An aspartate in a loop, just past the end of a helix, is the most distinctive residue of this site on the target, a bacterial PIN domain-containing protein. The binder is a nanobody. Every structure and outcome here comes from prediction, and nothing has been measured.

Target sequence: MKAVLLDSDIILDAMSDRIPFSDDAIRILNLCERREIHGLTTPVILSNLYYILRRLGMKHTHILDHFRNLLTNILFDIVEIDKKSILEAIDSDFSDFEDAIQNYSAEQHPEISIIITRNTKDYKESNIAVMSPKEFLNSLM

Starting nanobody: EVQLVESGGGLVQTGDSLRLSCAASGSTFIIISMAWFRQAPGKQRELVARVRSDGSTEYADFAKVRFTISRDTAKQTVYLQMSSLRPEDTAVYYCAVRDWLRYYWGQGTQVTVSS

Numbering runs sequentially along each chain and follows no antibody scheme. Each variant is built on the working design, meaning the best so far, and compared with it.

The first variant, D54F in CDR2, comes out far ahead in the prediction and becomes the working design. The starting nanobody cannot be placed reliably on the target, whereas this one settles with its new phenylalanine against target Ser16 and Met58. An aromatic ring probably suits the greasy methionine better than a carboxylate, which is costly to take out of water.

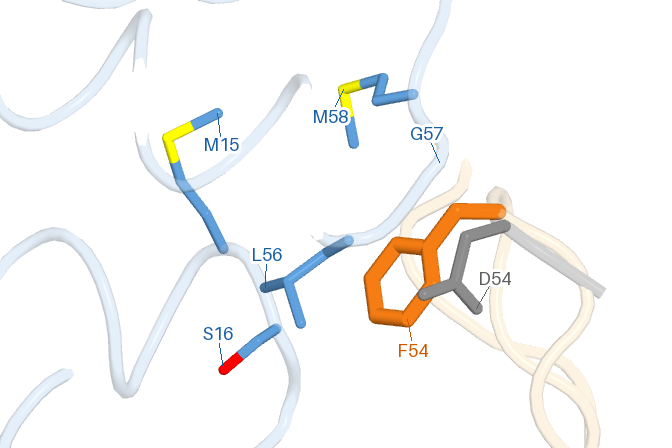
D54F near target Met15, Ser16, Leu56, Gly57 and Met58, with the old binder laid onto the new pose, the old side chain gray, the new one orange and target residues blue. In every panel, a dashed line is a polar contact in that particular model; the description keeps to bonds found in a majority of the models.

R98I, in CDR3, falls far behind in the prediction. In the working design, Arg98 forms a salt bridge with target Asp17, hydrogen-bonds to the backbone of Ala14 and lies against Ile26. With isoleucine there is no dependable pose, plausibly because this short, branched side chain has neither the polar tip nor the reach of arginine.

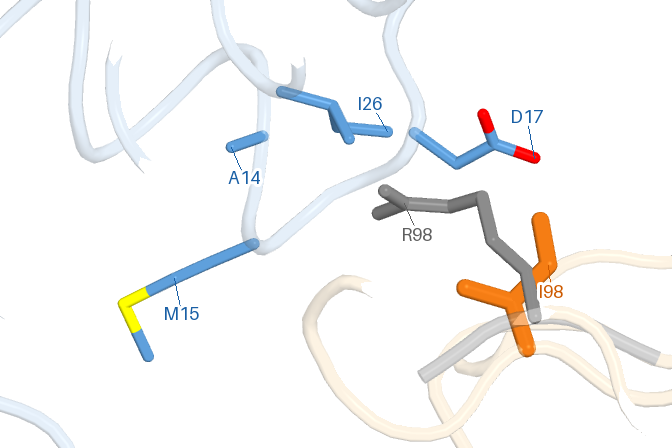
R98I with target Ala14, Met15, Asp17 and Ile26.

I30F/I32E/L101D also lands far behind, and the model can no longer place the binder. Beforehand, CDR1's Ile30 rests on target Asp65, His66 and Asn69, its neighbor Ile32 on target Met15, and CDR3's Leu101 on target Leu29, Asn30, Glu33 and Ile74. Putting acids at hydrophobic contacts, one beside target Glu33, looks costly, though no single edit can be blamed.

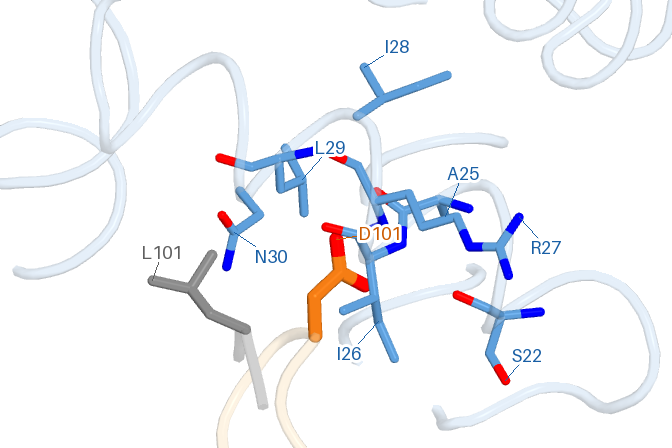
L101D with target Ile26, Leu29, Asn30 and nearby residues, the variant laid onto the earlier design's pose.

F29S/I30L/E58D comes out ahead in the prediction, and all three edits are carried forward. In CDR1, Leu30 keeps isoleucine's target partners, Asp65, His66 and Asn69. Binder Ser29 grazes target His66 and CDR2's Asp58 grazes target Ile19, where their predecessors make no consistent contact. Binder Phe54 also picks up target Gly57. These modest shifts do not reveal which edit is responsible.

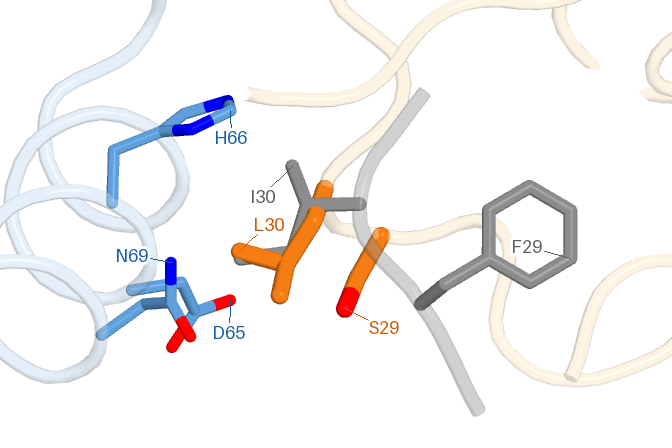
I30L and F29S with target Asp65, His66 and Asn69.

With R98F/W100Y/L101H, all in CDR3, the prediction puts the variant behind. Phe98 lies against target Asp17, Ser22 and Ile26 but lacks arginine's salt bridge and hydrogen bond. Binder Tyr100 keeps tryptophan's hydrogen bond to target His66 and gains Ile26, while losing Ile11, Ala14 and Leu70. Binder His101 trades leucine's packing for a hydrogen bond to target Glu33. Any of these could contribute, but the binder can evidently hold a pose without Arg98, perhaps because a large ring preserves some packing.

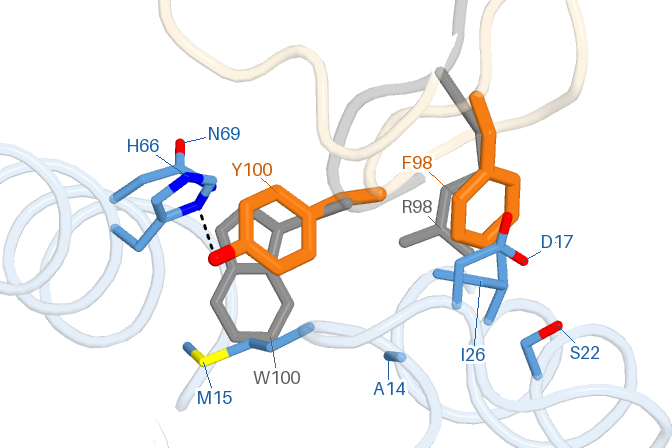
W100Y and R98F with target Ala14, Met15, Asp17, Ser22, Ile26, His66 and Asn69.

R98D comes out far behind in the prediction, with no reliable placement. The edit shortens the side chain and reverses its charge right beside target Asp17. It likely replaces a salt bridge with repulsion, and aspartate cannot donate arginine's hydrogen bond to the backbone of target Ala14.

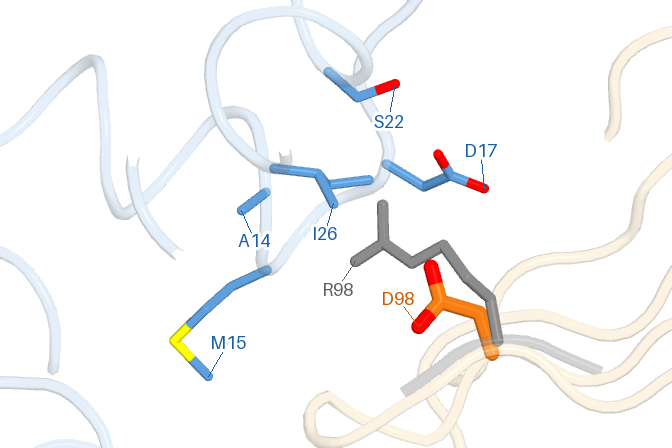
R98D with target Ala14, Met15, Asp17, Ser22 and Ile26, the variant laid onto the earlier design's pose.

I32V, in CDR1, ends up behind the working design. Isoleucine here touches both target Met15 and His66, while valine, one carbon smaller, touches only Met15. Binder Leu30 also loses its contact with target Asp65. The extra carbon seems to help this loop span the gap between the methionine and the histidine.

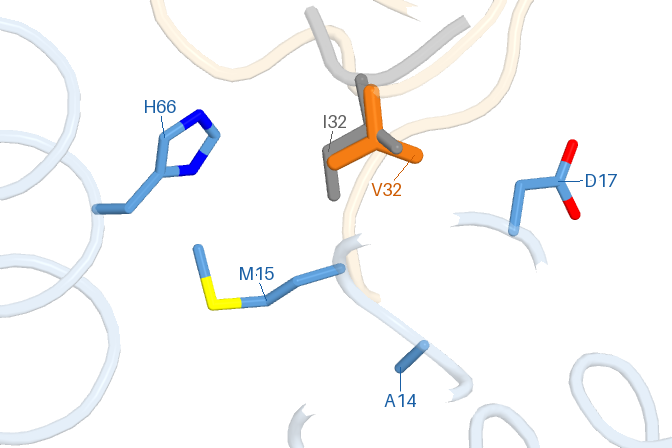
I32V with target Ala14, Met15, Asp17 and His66.

W100G, in CDR3, comes out ahead in the prediction and joins the working design. The tryptophan sits against target Ile11, Ala14, Met15, Leu29, His66, Leu70 and Ile74 and hydrogen-bonds to His66, whereas glycine makes no lasting contact. Binder Arg98 also stops packing against target Asp17, though their salt bridge remains, and binder Leu101 loses a backbone hydrogen bond to target Asn30.

In exchange, binder Ser29 and Ile31 gain backbone hydrogen bonds to target His62, and binder Arg102 gains a salt bridge with target Glu33. Removing the bulky ring may let CDR1 and CDR3 seat more comfortably. A side chain with many contacts is not necessarily the best choice for the interface as a whole.

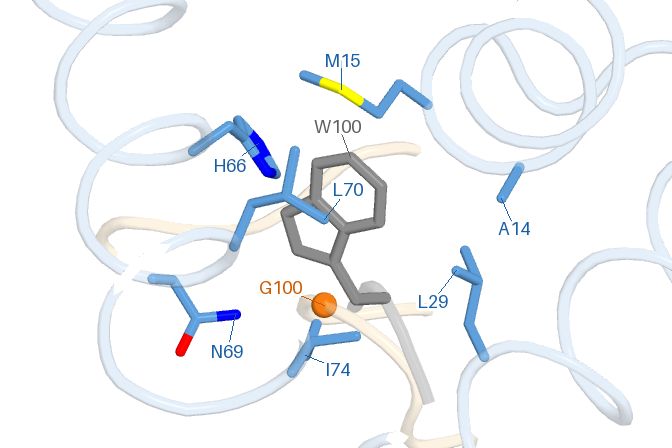
W100G with target Ala14, Met15, Leu29, His66, Asn69, Leu70 and Ile74.

I32V, now made alongside Gly100, again comes out behind. Binder Ile32 at this stage touches target Met15, Asp17 and His66, and valine keeps only Met15. CDR3 shifts too: Arg98 exchanges its bond to target Ala14 for a hydrogen bond to Ser22 and a salt bridge with Asp23. Binder Leu101 regains its bond to target Asn30, and binder Tyr103 leaves target Ile26. The new polar contacts apparently do not make up for the losses.

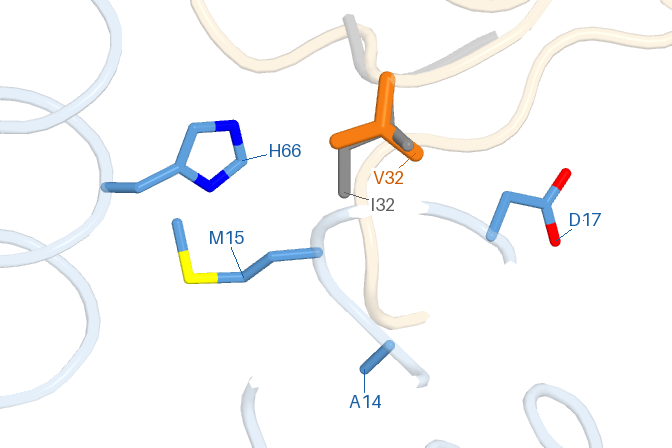
I32V with target Ala14, Met15, Asp17 and His66.

The prediction places L30S, in CDR1, behind. Leucine lies across the target helix at Asp65, His66 and Asn69, while serine only brushes His66. The backbone hydrogen bonds from binder Ser29 and Ile31 to target His62 disappear as well. Although this patch is polar, leucine's bulk probably covers it well and steadies the neighboring backbone.

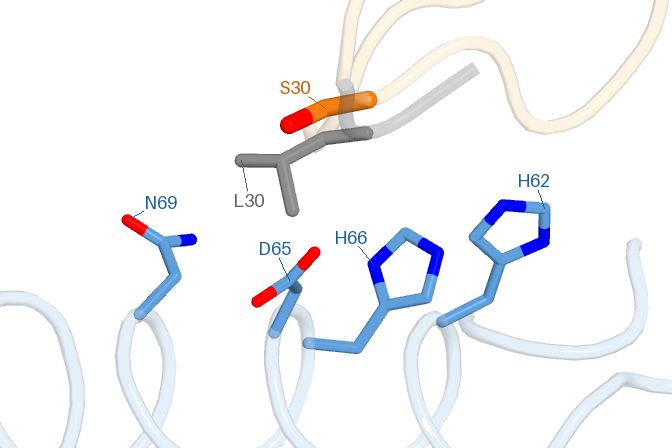
L30S with target His62, Asp65, His66 and Asn69.

I32P drops far behind in the prediction. Where isoleucine sits among target Met15, Asp17 and His66, proline yields no trustworthy pose. Its ring has little reach, restricts the backbone and removes an amide hydrogen, so it may distort CDR1 as well as give up packing.

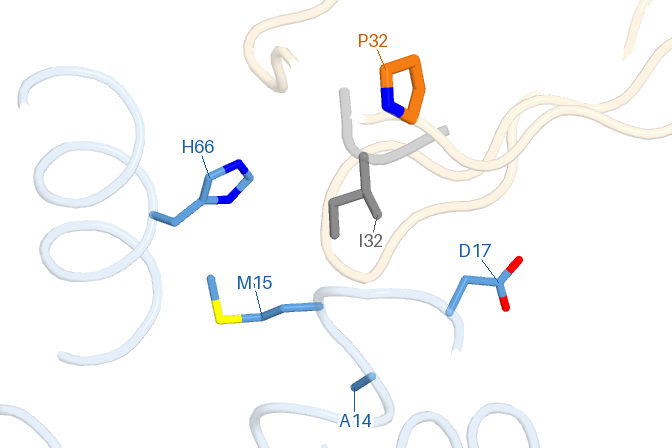
I32P with target Ala14, Met15, Asp17 and His66.

I32L comes out about level, so the working design keeps isoleucine. Leucine holds on to target Met15 and His66, though the Asp17 contact goes, as does binder Tyr103's hydrogen bond to target Asp23. Set beside valine, this suggests that reaching both the methionine and the histidine matters more than where the side chain branches.

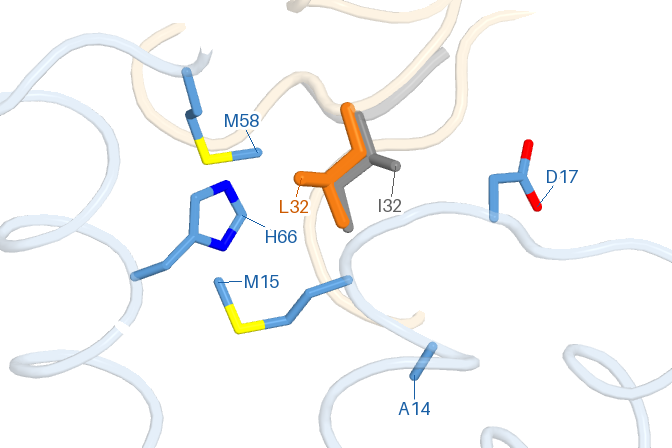
I32L with target Ala14, Met15, Asp17, Met58 and His66.

S33K, in CDR1, is far behind in the prediction. Serine hydrogen-bonds to target Asp17, and lysine replaces that with packing and a salt bridge. Binder Arg52 also gains a bridge to that aspartate, but binder Arg50 loses its own, and both CDR1 backbone bonds to target His62 vanish. The charge is complementary, yet a long cation probably crowds a spot already ringed by arginines.

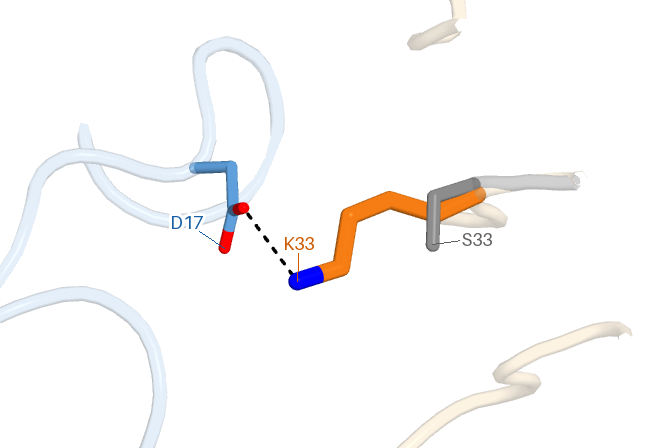
S33K with target Asp17, the old binder laid onto the new pose.

R52H, in CDR2, leaves the variant far behind. Arginine lies against target Asp17 and hydrogen-bonds to the backbones of both Ser16 and Asp17. Histidine retains only the Ser16 bond, and binder Tyr103 loses its bond to target Asp23. The shorter, mostly neutral ring presumably cannot engage this stretch of backbone as a guanidinium group does.

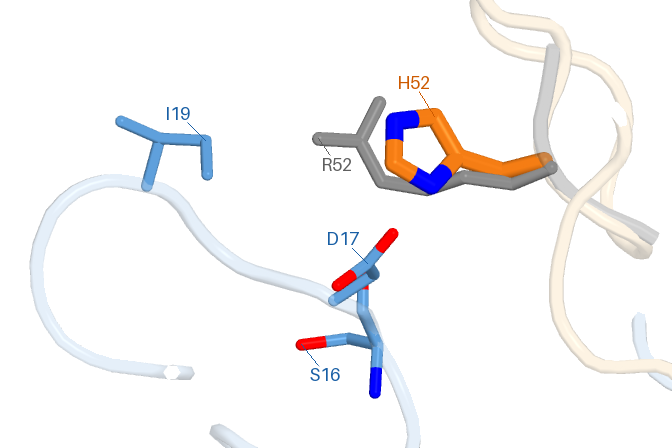
R52H with target Ser16, Asp17 and Ile19.

S53T/R98S/L101E comes out far behind in the prediction, with no settled pose. CDR2's Ser53 only skims target Met58 and His62, but the CDR3 edits remove an arginine paired with target Asp17 and put an acid where leucine meets target Leu29, Asn30, Glu33 and Ile74. Those two are the likelier causes, although this variant cannot separate them.

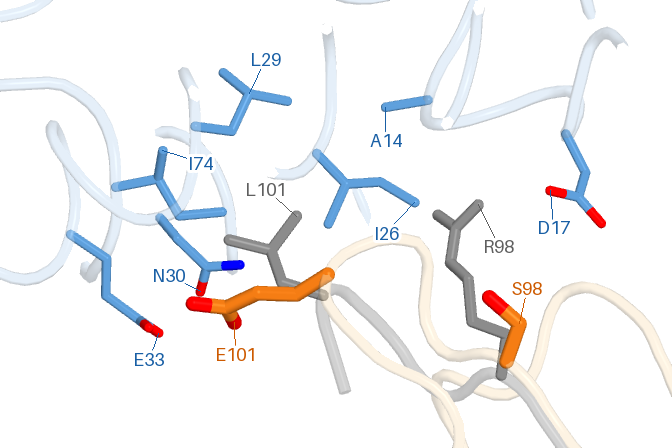
L101E and R98S with target Ala14, Asp17, Ile26, Leu29, Asn30, Glu33 and Ile74, the variant laid onto the earlier design's pose.

The best design overall carries F29S/I30L/D54F/E58D/W100G. It comes out far ahead of the start in the prediction, with a confidently modelled interface.

Final sequence: EVQLVESGGGLVQTGDSLRLSCAASGSTSLIISMAWFRQAPGKQRELVARVRSFGSTDYADFAKVRFTISRDTAKQTVYLQMSSLRPEDTAVYYCAVRDGLRYYWGQGTQVTVSS

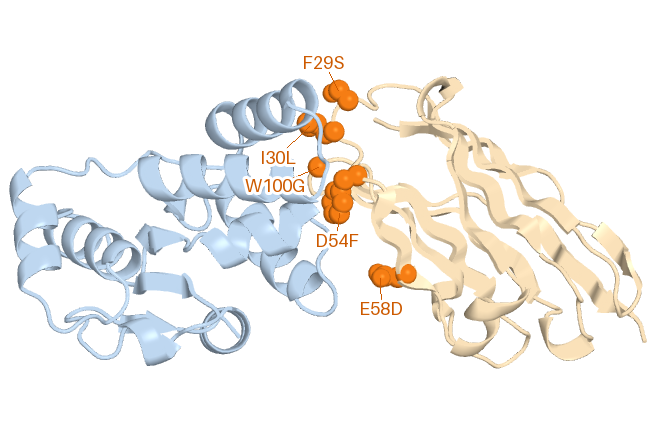
The whole final complex, with the target pale blue, the binder pale orange and side chains that differ from the start as orange spheres.

Against this target, the predictions favor a binder that surrounds Asp17 with well-fitted polar partners: salt bridges from Arg50 and Arg98, hydrogen bonds to the target backbone from Arg52, and a small hydrogen-bonding serine at 33. Around that center they favor hydrophobic binder side chains: phenylalanine at 54 against target Ser16 and Leu56 through Met58, leucine at 30 on the helix bearing target His66, and isoleucine or leucine at 32 spanning target Met15 and His66.

In CDR3, glycine is preferred to tryptophan at 100. Binder Leu101 covers target Leu29 and Ile74, Arg102 pairs with target Glu33, and Tyr103 meets target Asp23 and Ile26, though none of these three is tested alone. The predictions disfavor aspartate at binder positions 54 or 98, isoleucine at 98, histidine at 52, serine at 30, valine or proline at 32, and lysine at 33. Acids at 101 also look unpromising, but that evidence comes only from combined edits.